Target, a bis(5'-nucleosyl)-tetraphosphatase (asymmetrical) from Solobacterium: MKKEKSCGAIVYRKQEGVIQFLLIHQALGHWTFPKGHVEDGETEQQTAYREIIEETGVEVSFEDGFRVVNTYSPKEDTLKDVIFFLAQPIGGHEEPQPSEVSDVRWLTCVEAHAIITYPSDRALLKKAIDHIRLRGDWKEY

Starting nanobody: QVQLQESGGGLVQAGGSLRLSCAASGNTRYVRYMGWYRQAPGKEREFVAAIPRSGTALYADSVKGRFTISRDNAKNTVYLQMNSLKPEDTAVYYCASGSRKYWGQGTQVTVSS

The site is an acidic surface built from a helical stretch (target Q46 to T56), strand residues including E59 and I90, and loops around E39 to E42 and E95 to P98. Numbering is sequential along each chain, with no antibody scheme. Every structure here, and every gain, loss or tie, is computed rather than measured.

The first candidate changes Y to L at position 30, P to A at position 52 and S to H at position 99. Judged against the start, it confers greatly improved predicted binding and becomes the incumbent. The start has no reliable docking arrangement. Now binder L30 (CDR1) rests on target P98, A52 (CDR2) lies against target E59, and H99 (CDR3) hydrogen-bonds to target Q97 and, through its backbone, E54. No single substitution can take the credit.

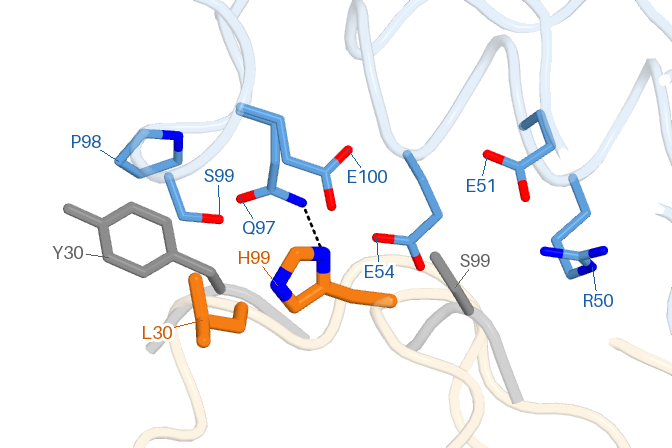
S to H at 99 and Y to L at 30 near target E54, Q97 and P98, with old side chains gray, new ones orange and target residues blue. Only one of the repeated predictions is pictured each time, with dashes for its possible hydrogen bonds; the discussion ignores those that don't recur across predictions.

Next is R to Q at position 53 in CDR2. Following this substitution, predicted binding drops sharply. Binder R53 forms a salt bridge with target E95, and the variant finds no dependable pose. Glutamine is polar but neutral, so the missing charge is a likely cause.

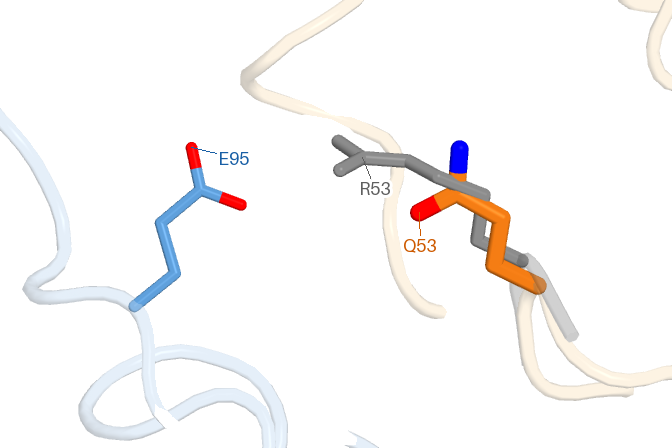
R to Q at 53, beside target E95.

With A to I at position 52 in place, modelled binding falls steeply. The binder's alanine sits against target E59, whereas the isoleucine version cannot be placed with confidence. I infer that there is too little room for a branched side chain.

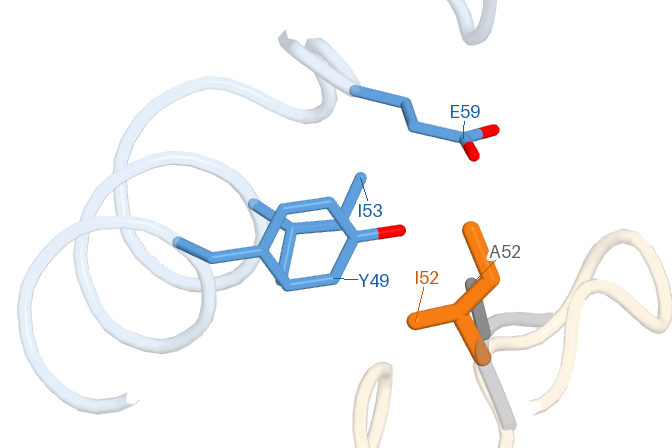
A to I at 52, with target Y49, I53 and E59.

The next candidate combines R to K at position 53, G to R at position 98 and K to L at position 101. Its predicted grip loosens greatly, leaving no credible complex. In the incumbent, binder R53 pairs with target E95, the G98 backbone bonds to target R50, and K101 forms a salt bridge with target E42. Lysine keeps the charge at 53, but an arginine at 98 could crowd and repel target R50, and leucine cannot pair with E42. Any of the three might be responsible.

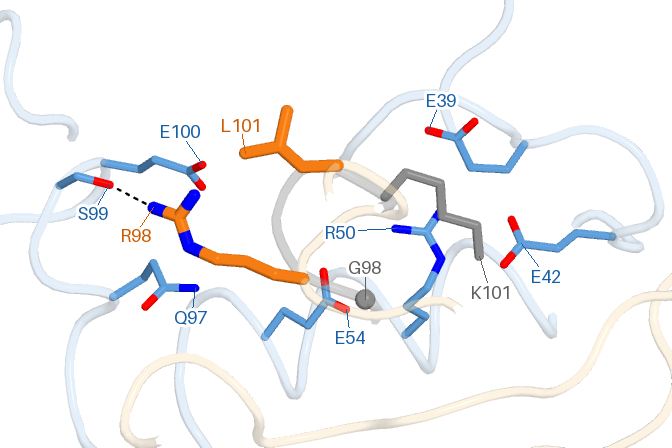
G to R at 98 and K to L at 101, near target E39, E42 and R50.

Now take R to Q at position 32 in CDR1. Of the incumbent and this variant, the better predicted binder is the incumbent, by far. Binder R32 forms a salt bridge with target E95 and hydrogen-bonds to the backbones of target E54, E95 and P96. Shorter, uncharged glutamine probably cannot maintain that network, and the pose becomes uncertain.

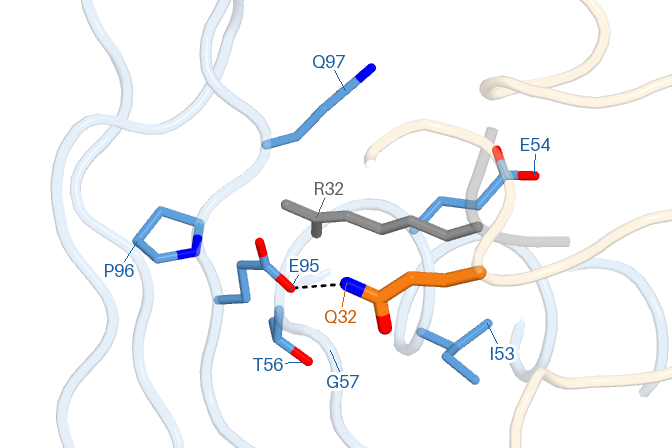
R to Q at 32, among target E54, E95 and P96.

Another candidate carries R to Y at position 32, Y to D at position 33 and T to A at position 56. Against the incumbent, it confers greatly diminished predicted binding and no settled pose. Besides the R32 network, it gives up the binder Y33 ring, which lies on target Y49, R50 and I53, and the T56 hydroxyl that bonds to target E59. Aspartate also brings negative charge to an acidic surface, though these effects cannot be separated.

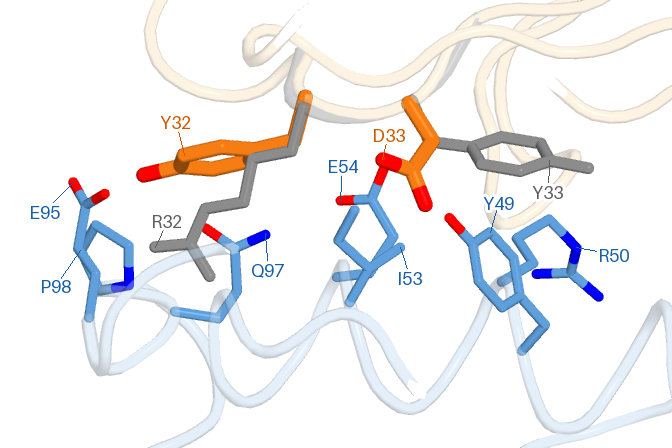
R to Y at 32 and Y to D at 33, overlaid on the earlier pose near target Y49, R50, I53 and E95.

Then come Y to N at position 59, H to S at position 99 and R to H at position 100. Following these, predicted binding is enhanced, and this candidate becomes the incumbent. Binder Y59 and R100 have no steady contacts beforehand. Now N59 grazes target Q46, while H100 hydrogen-bonds to target E39 and lies against E39 and R50. The restored S99 loses histidine's contacts but keeps the backbone bond to target E54.

H100 is a plausible contributor, but it is not tested alone. The gain comes despite binder Y37, F47 and K101 losing contacts with target E42, G41 and E39, respectively.

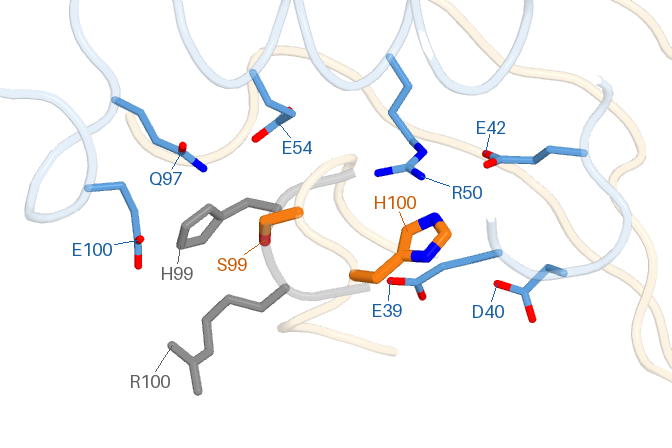
H to S at 99 and R to H at 100, with target E39, R50, E54 and Q97.

With A to N at position 52, T to I at position 56 and H to Y at position 100 in place, computed binding falls a long way, and no clear pose remains. Asparagine adds bulk beside target E59, isoleucine lacks the hydroxyl that bonds to it, and tyrosine may not reproduce histidine's fit against target E39 and R50. Each is a possible cause.

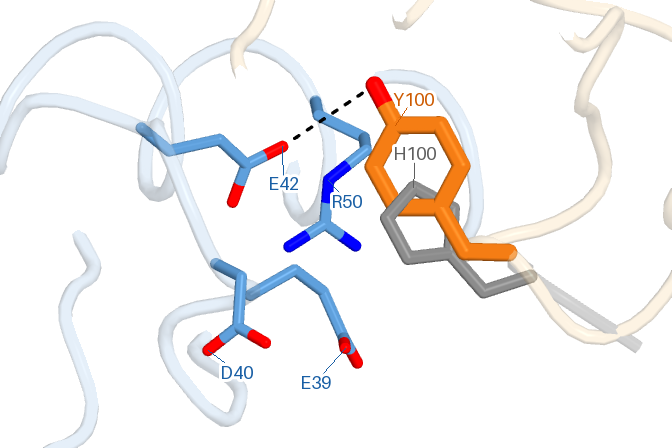
H to Y at 100, near target E39 and R50.

R to Y at position 32 then appears alone. This variant's modelled grip loosens drastically, and its placement is unresolved. Binder R32 pairs with target E95 and bonds to the E54 and E95 backbones. A rigid, neutral ring apparently cannot replace those interactions, even with the binder's Y33 and T56 intact.

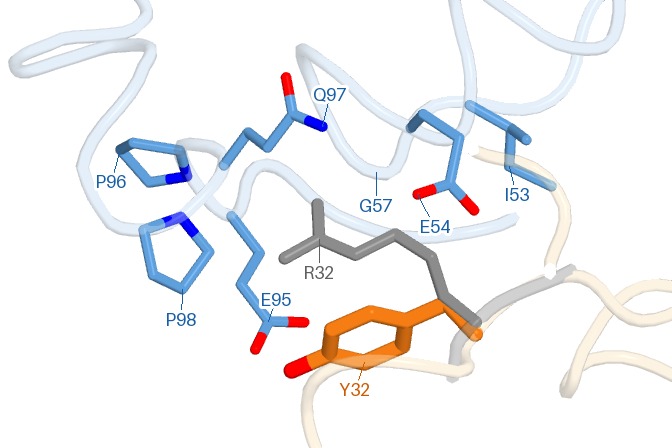
R to Y at 32, overlaid on the earlier pose near target E54 and E95.

The next candidate has R to L at position 53, L to V at position 58 and K to W at position 101. Of the two designs, the incumbent is predicted to bind far better, and the variant has no convincing pose. Leucine removes the salt bridge to target E95, which fits the earlier glutamine result. Valine may also fall short of target Y49, which binder L58 touches. K101 has no steady contact at this stage, so the contacts say little about tryptophan.

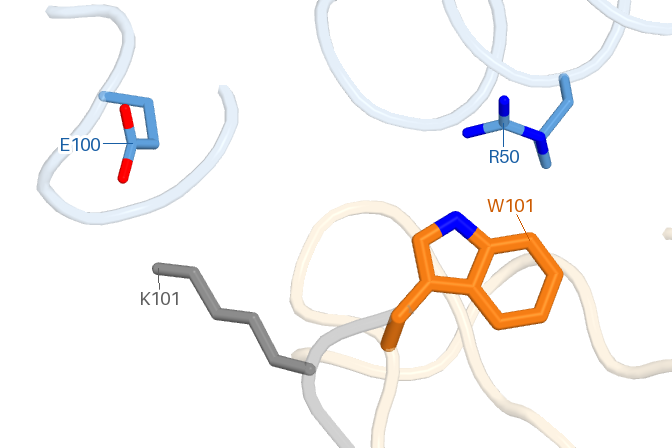
K to W at 101, overlaid on the earlier pose with target R50 and E100.

Judged against the incumbent, R to H at position 32, L to V at position 58 and G to L at position 98 together confer much weaker predicted binding, with no trustworthy pose. Histidine is shorter than arginine and mostly neutral, so it is unlikely to preserve the bridge to target E95. Valine again trims the side chain facing target Y49, and leucine adds bulk where the binder backbone meets target R50.

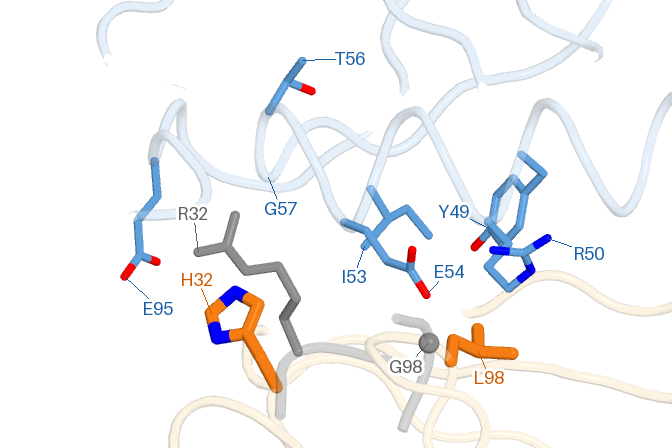
R to H at 32 and G to L at 98, with target R50, E54 and E95.

Following R to L at position 32, A to N at position 52 and T to D at position 56, expected binding is heavily reduced and the docking is uncertain. Leucine can make none of arginine's side-chain bonds around target E95. Both CDR2 substitutions face target E59, where asparagine may crowd and aspartate would replace a hydrogen-bond donor with a like charge.

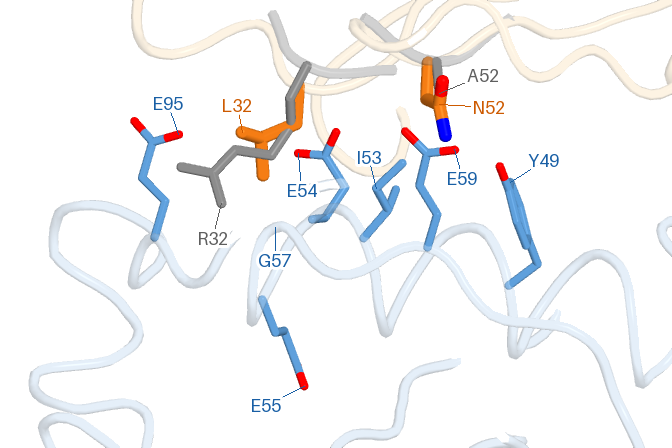
R to L at 32 and A to N at 52, overlaid on the earlier pose near target E54, E59 and E95.

With G to W at position 98 alone, predicted binding falls severely and no firm pose emerges. The binder's glycine brings its backbone close enough to bond with target R50, an approach that a large indole ring probably obstructs.

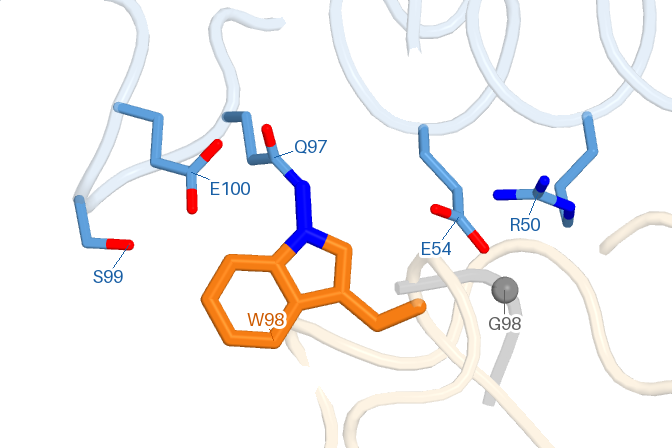
G to W at 98, near target R50 and E54.

Next is A to G at position 52. The predicted grip tightens greatly, and this variant becomes the incumbent. Where alanine lies against target E59, glycine only brushes Y49, I53 and E59. The gains are elsewhere: binder R53 adds a backbone bond to target E59, and framework residues Y37 and F47 regain target E42 and G41, although H100 loses its hydrogen bond to target E39. Removing the methyl may let CDR2 settle closer, which is consistent with the isoleucine result.

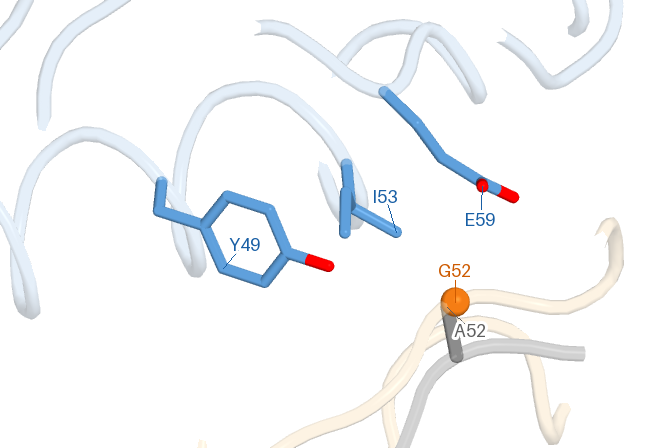
A to G at 52, with target Y49, I53 and E59.

Between the incumbent and G to P at position 98, neither is the clearly better predicted binder, so glycine stays. Binder G98, whose backbone now bonds to target E54, gives way to a proline resting on target E39 and R50. Binder S99 loses its E54 bond and H100 its contacts with E39 and R50, while S97 gains a bond to target E54 and R32 engages target I53. The exchanges seem to cancel, suggesting that a compact ring can fit where tryptophan does not.

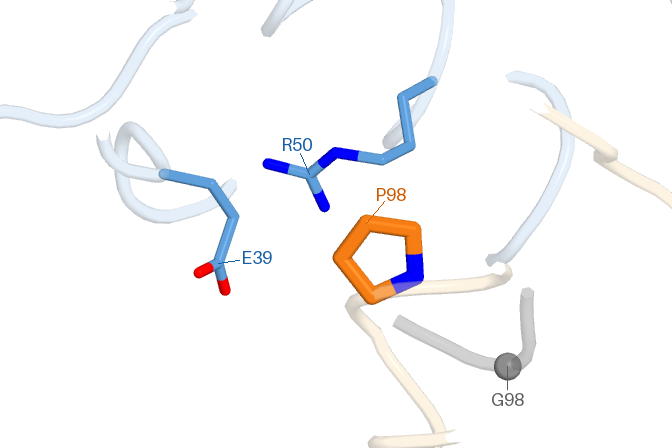
G to P at 98 near target E39 and R50, with the old binder overlaid on the new pose.

Judged against the incumbent, L to D at position 30, R to G at position 32 and S to R at position 54 confer greatly diminished predicted binding, without a well-defined pose. Binder L30 only skims target E54 and P98, but aspartate could repel that glutamate. Glycine deletes the R32 side chain, and arginine may be too long where binder S54 bonds to target E59 and the G92 backbone. The earlier single substitutions suggest that losing R32 could be enough.

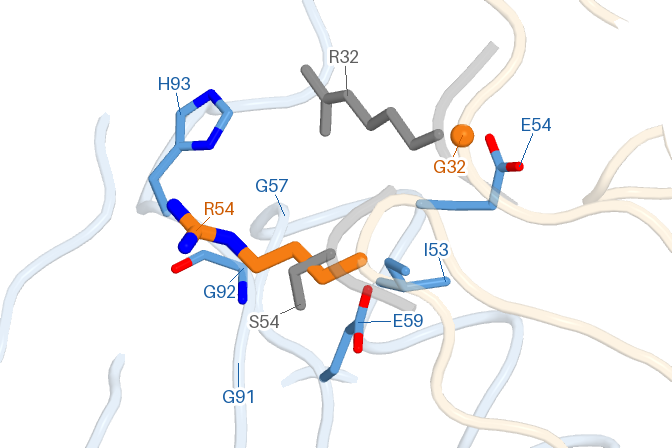
R to G at 32 and S to R at 54, with target E54, E59 and G92.

The best design overall carries L30, G52, N59 and H100, and has a confidently modelled interface: QVQLQESGGGLVQAGGSLRLSCAASGNTRLVRYMGWYRQAPGKEREFVAAIGRSGTALNADSVKGRFTISRDNAKNTVYLQMNSLKPEDTAVYYCASGSHKYWGQGTQVTVSS

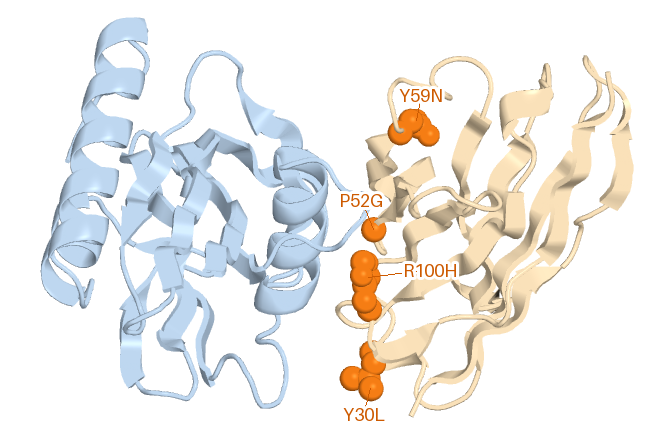
The final complex, with the target pale blue, the binder pale orange and side chains that differ from the start as orange spheres.

The predictions favor arginine at binder positions 32 and 53, both paired with target E95, with R32 also bonding to the target backbone. They favor glycine at 52 and small hydroxyl side chains at 54 and 56 for bonding to target E59. Aromatic Y33 and aliphatic L58 cover the helix around target Y49, while framework Y37 and F47 hold the loop at target G41 and E42. In CDR3, the G98 and S99 backbones bond to target E54, and H100 lies against target E39 and R50.

The preferences at 32, 52, 53 and 98 have support from single substitutions, while the rest depend on modelled contacts and combined changes. On these predictions, avoid neutral replacements for either arginine, added bulk at 52 and large side chains at 98, and be wary of new acidic residues facing this glutamate-rich surface.